Client: The target is L-2-amino-thiazoline-4-carboxylic acid hydrolase, from bacteria: MGEIKNVATLTKDEQANINRAAIEHRATWMGLIYDEFRKAGIDPEPIFRKAIRKCGNIHGENFKAACSDPEDCRDFAKVFLNDLGRKTFEQEVHQVTETEVPVDFHYCALLNAWKKLGFDDETCAVLCDIAMDGDRGIAEAMGLDLELTDTLAKGCPTCKLCFHK

The starting minibinder is: GNPYDFFKQLFKELKNSGDPEDFMFAVMMFAYQITMKIAELLNKGDKKSLKKAKKLIEDSDLFDKDFFMKELDKIERRNAN

Modelled complex:
Amino acid sequence: MGEIKNVATLTKDEQANINRAAIEHRATWMGLIYDEFRKAGIDPEPIFRKAIRKCGNIHGENFKAACSDPEDCRDFAKVFLNDLGRKTFEQEVHQVTETEVPVDFHYCALLNAWKKLGFDDETCAVLCDIAMDGDRGIAEAMGLDLELTDTLAKGCPTCKLCFHK
Amino acid sequence: GNPYDFFKQLFKELKNSGDPEDFMFAVMMFAYQITMKIAELLNKGDKKSLKKAKKLIEDSDLFDKDFFMKELDKIERRNAN
């Protein structure tokens, strides 16, 4: 693993800039609350995972309701992957099939916010994994499994996600 | 407002209630709701949705509101031309 490299290449798109700033807002709250509670001797991780998982469940139920056929991962991909998300995270979508949705994220605004706050690489990796409970919650609502093999926060070139049956 | 001051006030009140886990849960749910709504309105992208996004940002405790407004103004100007 190399050092964390998390650099946006699409930098002048107004919609992406707005969405990234909104994501950084919630990531900043998450990081600051995490840090203050740990200093106070309270482990914030279990309750963060619970809250973020529930947000993911809500999102995933909305995606499921929007699918023409929620048993077909191609329909899930149409609602889960949109132009704003593609620009915001610089997503690279691989071959989507009836059974799987493989996507690489080349940029993460959450990670950008935590690095700006001065958190070390280990803390960034923990926060990143906690935040992925949102994606785990979506998978849960869709009745899918989720593989999370690589992350930018661990020094990988991309975050590699695959929702699958 | 300053998000640190807002957080400090909420944390103090919930800590005095003796349930800091409920505090963390509520703050995270709130932060997610506002950012998700902004993303929804941006993804729709029509004139009505962009106007709603500006109102949501104005009424919120988001920091750096001027940045959000400047970027939304650029989108509206581009769409008008």
């Amino acid at each position: 693993m190399g050092e964390i490299k998390n650099v946006a290449t699409l930098t002048k798109d107004e919609q992406a800039n707005i969405n990234r700033a909104a994501i950084e807002h919630r990531a900043t709250w998450m990081g600051l609350i995490y840090d203050e509670f740990r200093k106070a001797g309270i482990d914030p991780e279990p309750i963060f995972r619970k809250a973020i998982r529930k947000c993911g469940n809500i999102h995933g139920e909305n995606f499921k309701a929007a699918c023409s056929d929620p048993e077909d991962c191609r329909d899930f991909a149409k609602v889960f992957l949109n132009d704003l998300g593609r620009k915001t995270f610089e997503q690279e979508v691989h071959q989507v099939t009836e059974t799987e949705v493989p996507v690489d994220f080349h940029y993460c605004a959450l990670l950008n916010a935590w690095k700006k706050l001065g958190f070390d690489d280990e803390t960034c990796a923990v926060l990143c994994d906690i935040a992925m409970d949102g994606d785990r919650g979506i998978a849960e609502a869709m009745g899918l499994d989720l593989e999370l093999t690589d992350t930018l926060a661990k020094g990988c070139p991309t975050c590699k996600l695959c929702f699958h049956k | 407002g300053n998000p640190y001051d807002f957080f400090k006030q909420l944390f103090k009140e919930l800590k005095n209630s003796g349930d800091p886990e409920d505090f963390m849960f509520a703050v995270m749910m709130f932060a997610y709701q506002i950012t998700m709504k902004i993303a929804e309105l941006l993804n729709k992208g029509d004139k009505k949705s962009l106007k709603k996004a500006k109102k949501l940002i104005e009424d919120s405790d988001l920091f750096d509101k001027d940045f959000f407004m400047k970027e939304l103004d650029k989108i509206e100007r581009r769409n008008a031309n």

Consultant: Every structure and outcome here is a computational prediction, and none is an assay result.

Client: What happens if the binder changes phenylalanine 25 to arginine and phenylalanine 68 to glutamate?

Consultant: It becomes a poorer predicted binder. Phe25 lies against the target's Ile47, Lys50, Ala51 and Lys54, whereas arginine only grazes Ile47 and Ala51. Glu68 keeps the target's Ile18 and Ala21 but loses Ala22. Both substitutions put charge on largely nonpolar surfaces, so either could be responsible.

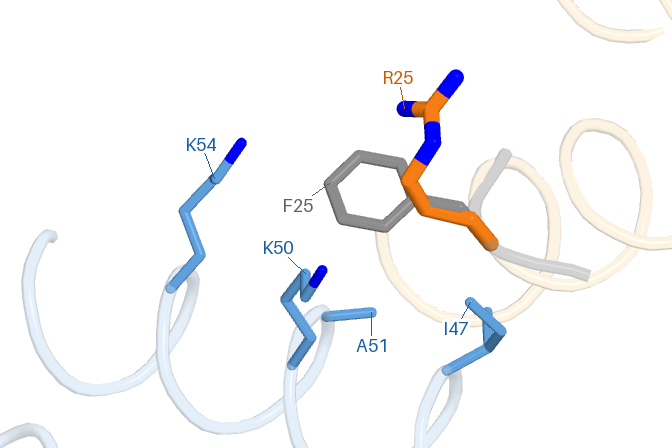
Phenylalanine 25 to arginine near Ile47, Lys50, Ala51 and Lys54, with the old side chain gray, the new one orange and target residues blue. Only one of the repeated predictions is pictured each time, with dashes for its possible hydrogen bonds; the text goes by what most predictions agree on, which may be fewer bonds.

Client: And aspartate 64 to proline?

Consultant: That is computed to be favorable, and becomes the template, the design that further substitutions build on. Asp64, in a binder loop, has no lasting target contact. Proline rests on the target's His25, which also gains a hydrogen bond from the backbone of binder Leu62. Proline may stiffen the loop in a useful shape.

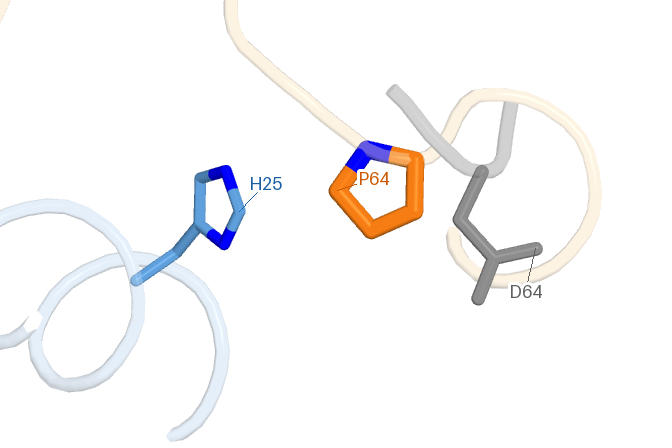
Aspartate 64 to proline beside target His25, with the old binder overlaid on the new pose.

Client: What about threonine 35 to valine?

Consultant: The binder is far less likely to bind, by the model, which finds no reliable placement for it. Thr35, in helix 2, touches the target's Ala22 and hydrogen-bonds to its Arg26. Valine is similar in size but lacks the hydroxyl, suggesting that this site needs a polar partner.

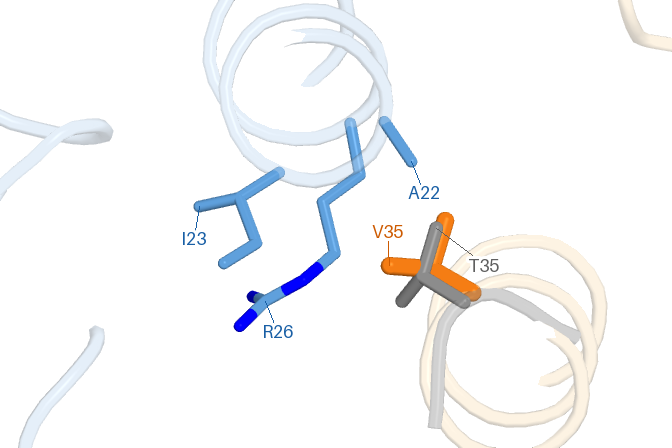
Threonine 35 to valine near target Ala22, Ile23 and Arg26.

Client: Phenylalanine 67 to glutamine?

Consultant: This is predicted to destabilize the complex greatly. Phe67, in helix 4, covers the target's Ala21, while glutamine makes no persistent contact. A polar amide is probably a poor replacement for that hydrophobic surface.

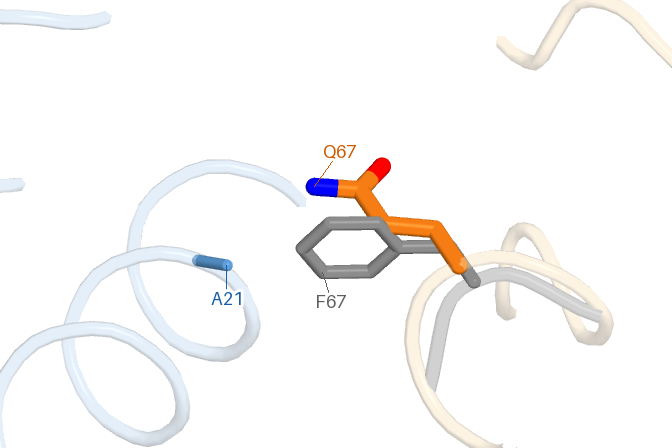
Phenylalanine 67 to glutamine beside target Ala21.

Client: How does methionine 36 to isoleucine fare?

Consultant: It is computed to be unfavorable. Both side chains touch the target's His59. Elsewhere, binder Thr35 gains the target's Ile23 and binder Phe23 loses its Phe37, so the contacts offer no clear explanation.

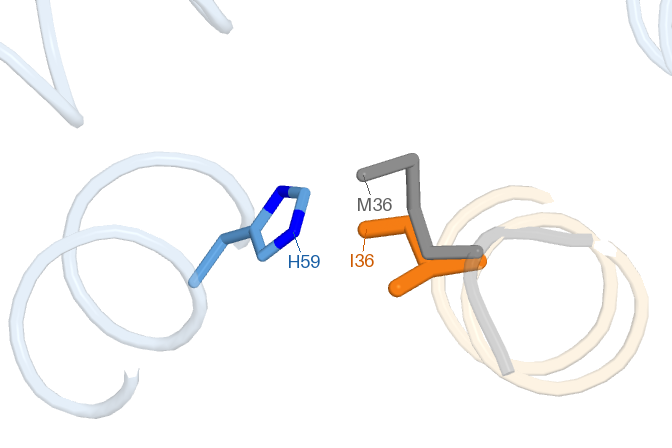
Methionine 36 to isoleucine beside target His59.

Client: Suppose a step combines valine 27 to asparagine with leucine 42 to glutamate.

Consultant: The result is a much poorer predicted binder, with no dependable pose. In the template, Val27 meets the target's Trp29 and Ile33, and Leu42 its Ile18 and Asn19. Making both polar probably spoils hydrophobic packing, though their effects cannot be separated.

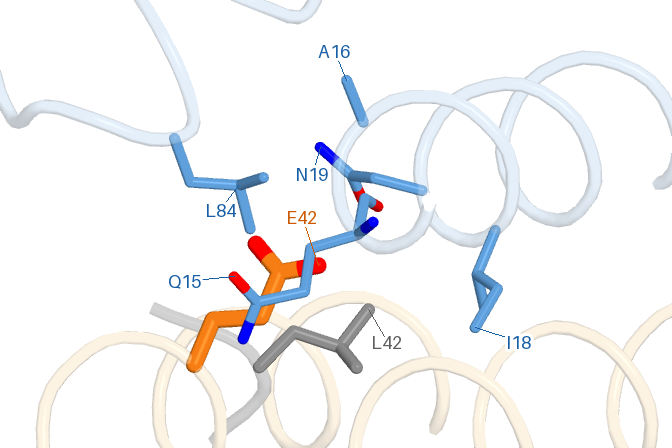
Leucine 42 to glutamate near target Gln15, Ile18 and Asn19, overlaid on the template's pose.

Client: Methionine 24 to leucine, with methionine 29 to glutamine?

Consultant: The pair is predicted to stabilize the complex and enters the template. Met24 touches the target's Ile33, Phe37, Pro44 and Phe48, while leucine sits against Ile47, Phe48 and Ala51. Gln29 keeps the target's Cys55 but gives up Ala51 and Lys54. The binder shifts, bringing its Phe6, Leu10 and Phe11 onto the target's Trp29, Ile33 and Ala40, respectively. This recruitment of helix 1 may explain the gain.

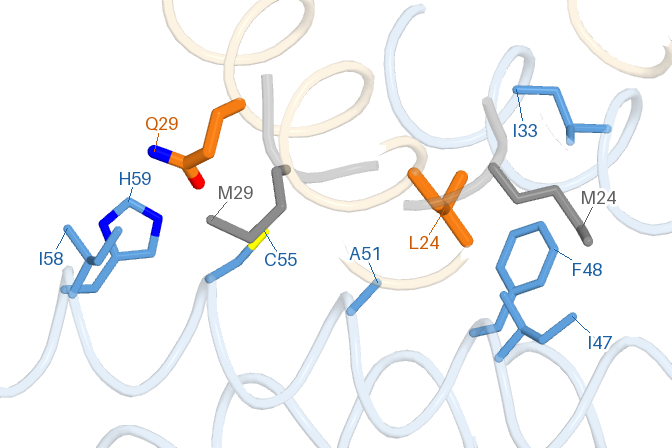
Methionine 24 to leucine and methionine 29 to glutamine near target Ile47, Phe48, Ala51 and Cys55.

Client: What of phenylalanine 7 to isoleucine and threonine 35 to aspartate?

Consultant: By the model, this design is more likely to bind, so it is the new template. Ile7 preserves the ring's contacts with the target's Trp29, Leu32 and Ile33. Asp35 turns threonine's hydrogen bond with target Arg26 into a salt bridge and adds a hydrogen bond to His25. That charge pairing is a plausible cause, but neither substitution is tested alone.

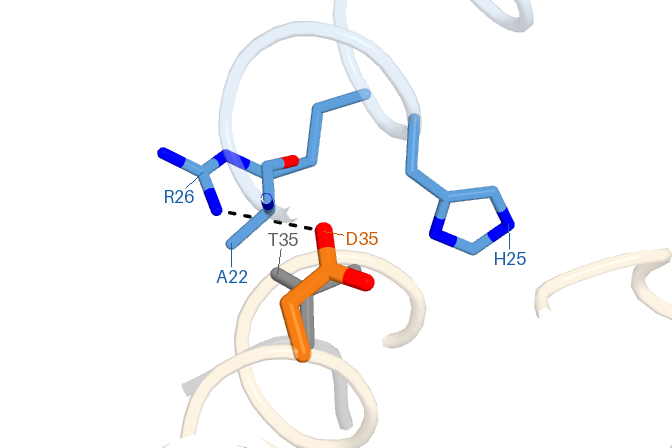
Threonine 35 to aspartate among target Ala22, His25 and Arg26.

Client: Glutamate 71 to glutamine?

Consultant: Predicted binding is essentially unchanged, and the template keeps glutamate. Both residues lie against the target's Asn17 and Ile18, so the charge seems to matter little.

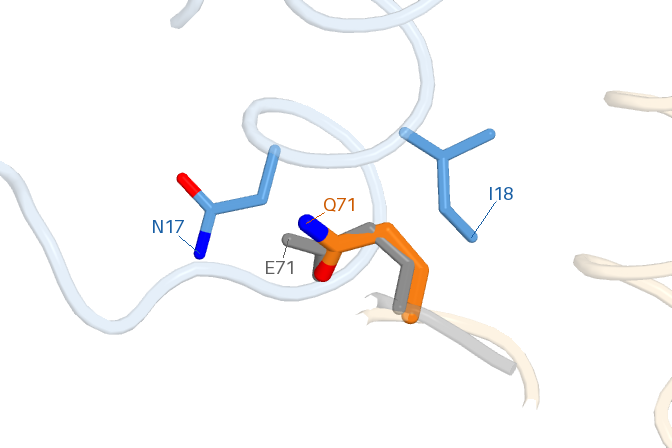
Glutamate 71 to glutamine beside target Asn17 and Ile18.

Client: And lysine 8 to tyrosine, plus glutamine 29 to arginine?

Consultant: Together they are computed to be about neutral, and neither is kept. Tyr8 rests on the target's Glu36, which lysine only brushes, and Arg29 reaches its Ile58 as well as Cys55. More contact does not always improve the prediction.

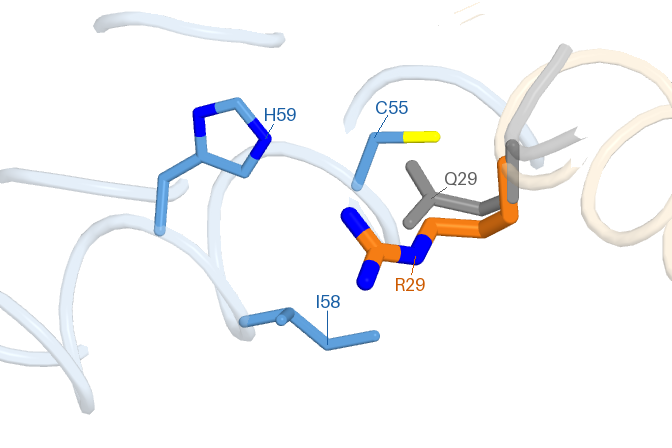
Glutamine 29 to arginine near target Cys55, Ile58 and His59.

Client: Consider glutamate 21 to proline, aspartate 22 to serine and leucine 24 to aspartate.

Consultant: That is computed to be highly unfavorable, leaving the binder without a trustworthy position. In the template, Glu21 touches the target's Ile47 and Lys50, Asp22 forms a salt bridge with its Lys54, and Leu24 meets its Ile47, Phe48 and Ala51. Proline could disturb the helix, serine lacks the charge for that bridge, and aspartate brings charge to a greasy patch. Any of these might contribute.

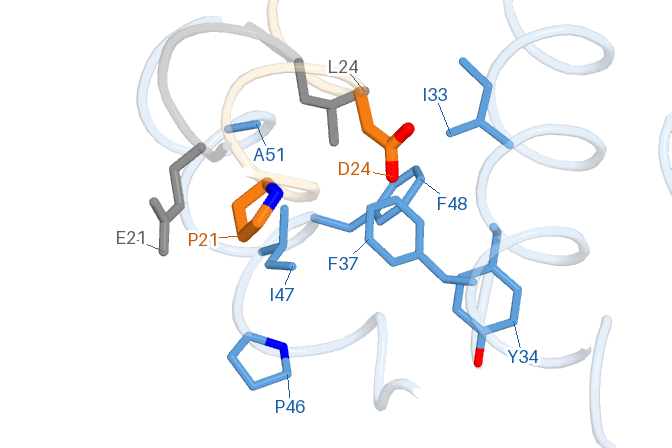
Leucine 24 to aspartate and glutamate 21 to proline near target Phe37, Ile47, Phe48 and Ala51, overlaid on the template's pose.

Client: What does leucine 14 to isoleucine do?

Consultant: The binder is about as likely to bind, by the model, and the template stands. Isoleucine adds the target's Ile33 to the existing contact with Phe37, but binder Leu62 loses backbone hydrogen bonds to the target's His25 and Trp29. These changes may offset each other.

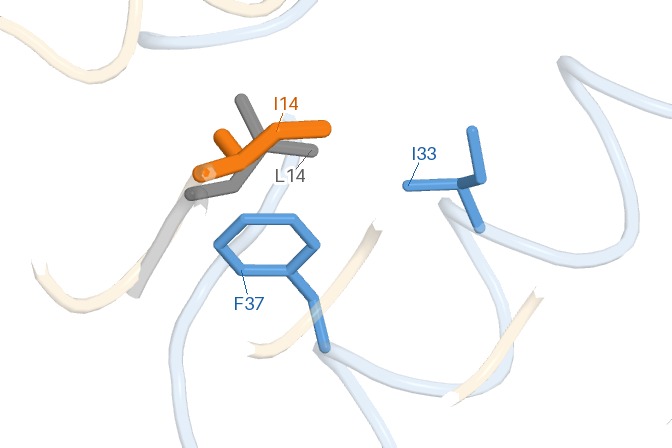
Leucine 14 to isoleucine beside target Ile33 and Phe37.

Client: Isoleucine 7 to tyrosine, proline 20 to tryptophan and aspartate 35 to asparagine?

Consultant: They make a far poorer predicted binder. Tyr7 keeps the target's Ile33 but loses Trp29 and Leu32. Trp20 extends beyond the target's Ile47 to Phe37 and Ile42, and the pose moves. Asn35 hydrogen-bonds to target Arg26 and the Ala22 backbone, but lacks the salt bridge and the bond to His25. Added bulk, lost charge or both could be at fault.

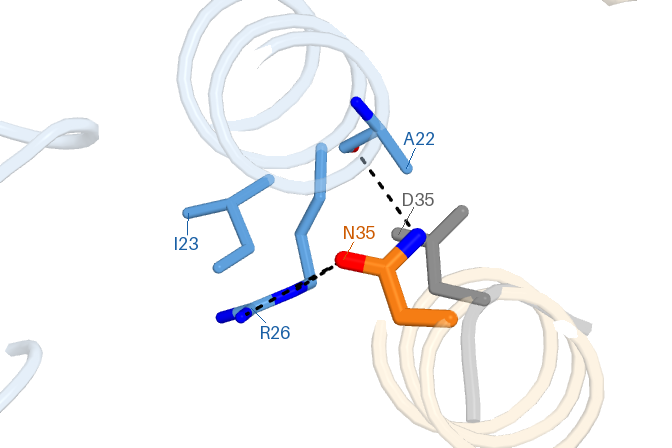
Aspartate 35 to asparagine near target Ala22, Ile23 and Arg26, with the old binder overlaid on the new pose.

Client: How about proline 20 to alanine, leucine 42 to arginine and isoleucine 75 to valine?

Consultant: These are predicted to destabilize the complex severely, and no convincing pose emerges. The original residues touch the target's Ile47, Ile18 and Glu14, respectively. Two side chains shrink and one becomes charged. As with glutamate, charge at binder position 42 may suit Ile18 poorly, but neither step isolates it.

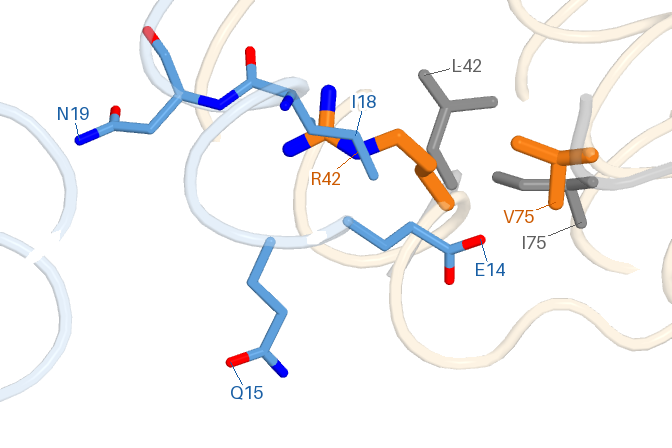
Leucine 42 to arginine and isoleucine 75 to valine near target Glu14, Gln15, Ile18 and Asn19, overlaid on the template's pose.

Client: Arginine 78 to tyrosine?

Consultant: The model rates this binder much less likely to bind. Arg78 forms a salt bridge with the target's Glu14, while tyrosine finds no stable partner. The binder moves, and its Asp35 loses the hydrogen bond to target His25. The bridge seems to anchor helix 4.

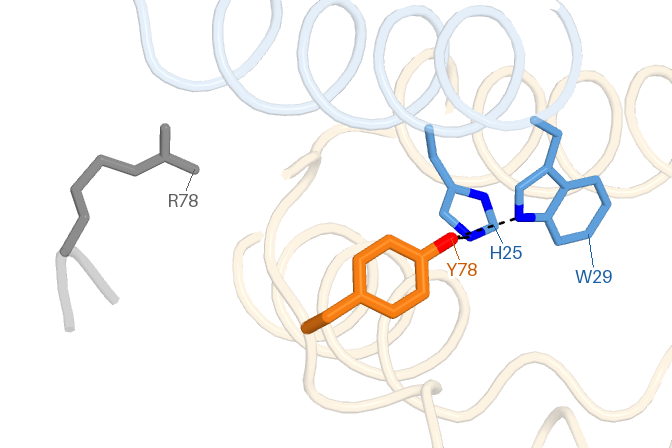
Arginine 78 to tyrosine, with target His25 and Trp29 drawn and the old binder overlaid on the new pose.

Client: Take leucine 14 to isoleucine, glycine 18 to glutamate and phenylalanine 67 to leucine.

Consultant: This is a better predicted binder, and all three join the template. Ile14 again adds the target's Ile33, as does binder Leu10. Loop position 18 has no lasting target contact either way. Leu67 keeps the target's Glu24 and His25 but releases Ala21 and Thr28; unlike glutamine, it remains hydrophobic. Since Ile14 alone is neutral, the gain probably involves the other substitutions, though the contacts do not show how.

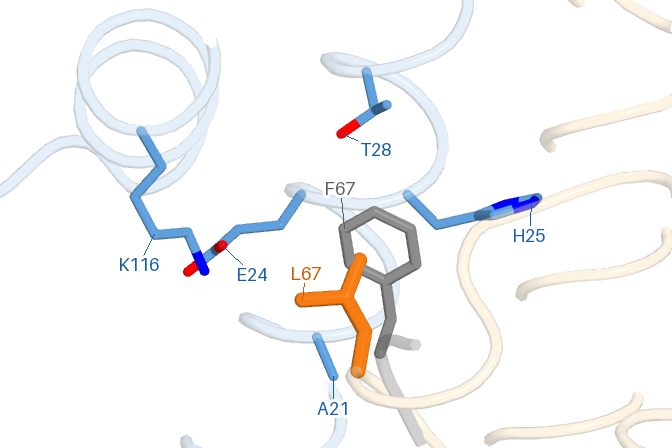
Phenylalanine 67 to leucine near target Ala21, Glu24, His25 and Thr28.

Client: And asparagine 43 to leucine, leucine 67 to phenylalanine and glutamate 71 to glutamine?

Consultant: The combination is computed to be unfavorable and is dropped. Leu43 settles against the target's Gln15 and Ile18, which asparagine only skims. Phe67 regains its Ala21, and Gln71 keeps the same partners, but binder Leu10 loses target Ile33. Gln71 is neutral on an earlier template, which points tentatively to the other two.

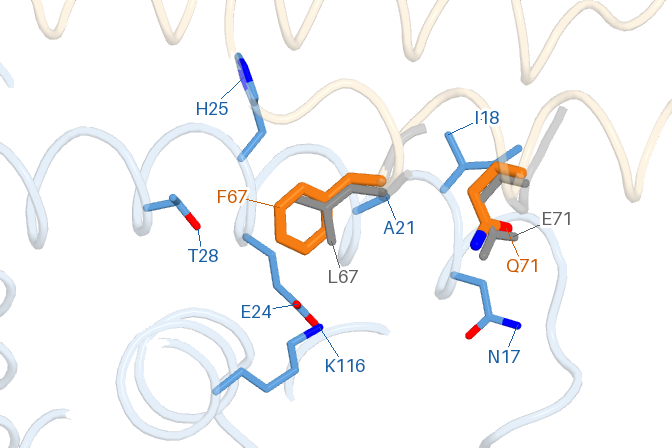
Leucine 67 to phenylalanine and glutamate 71 to glutamine near target Asn17, Ile18, Ala21, Glu24 and His25.

Client: Which design is best overall?

Consultant: The template carrying Ile7, Ile14, Glu18, Leu24, Gln29, Asp35, Pro64 and Leu67 is a far better predicted binder than the start, with a confidently modelled interface.

Its sequence is: GNPYDFIKQLFKEIKNSEDPEDFLFAVMQFAYQIDMKIAELLNKGDKKSLKKAKKLIEDSDLFPKDLFMKELDKIERRNAN

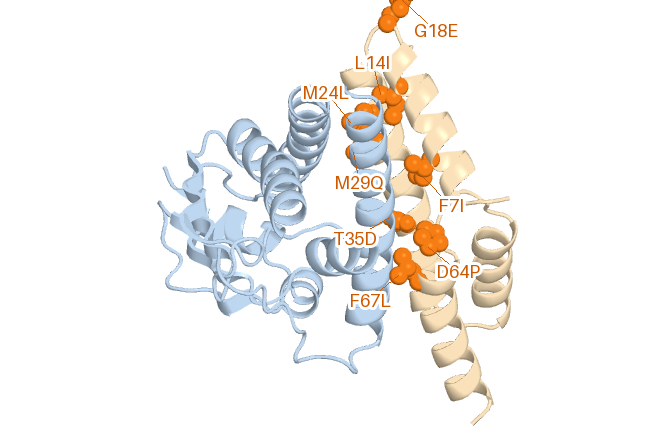
The final complex, with the target pale blue, the binder pale orange and side chains that differ from the start as orange spheres.

Client: So what does this target want from a binder?

Consultant: The predictions favor hydrophobic packing held in place by a few charge pairs. Nonpolar binder residues at 7, 10, 11, 14 and 27 cover the target's Trp29, Ile33 and Phe37, while Leu24 and Phe25 cover the patch around its Ile47, Phe48 and Ala51. Leu42 and Phe68 shield the target's Ile18, Ala21 and Ala22. Proline suits loop position 64, and a hydrophobic side chain suits 67.

The favored design also offers aspartate at 35 to target Arg26, arginine at 78 to target Glu14, and acidic residues at 21 and 22 to target Lys50 and Lys54. Single substitutions argue against valine at 35, isoleucine at 36, glutamine at 67 and tyrosine at 78. Combined ones suggest, less firmly, avoiding charged or polar groups at 24, 25, 27, 42 and 68.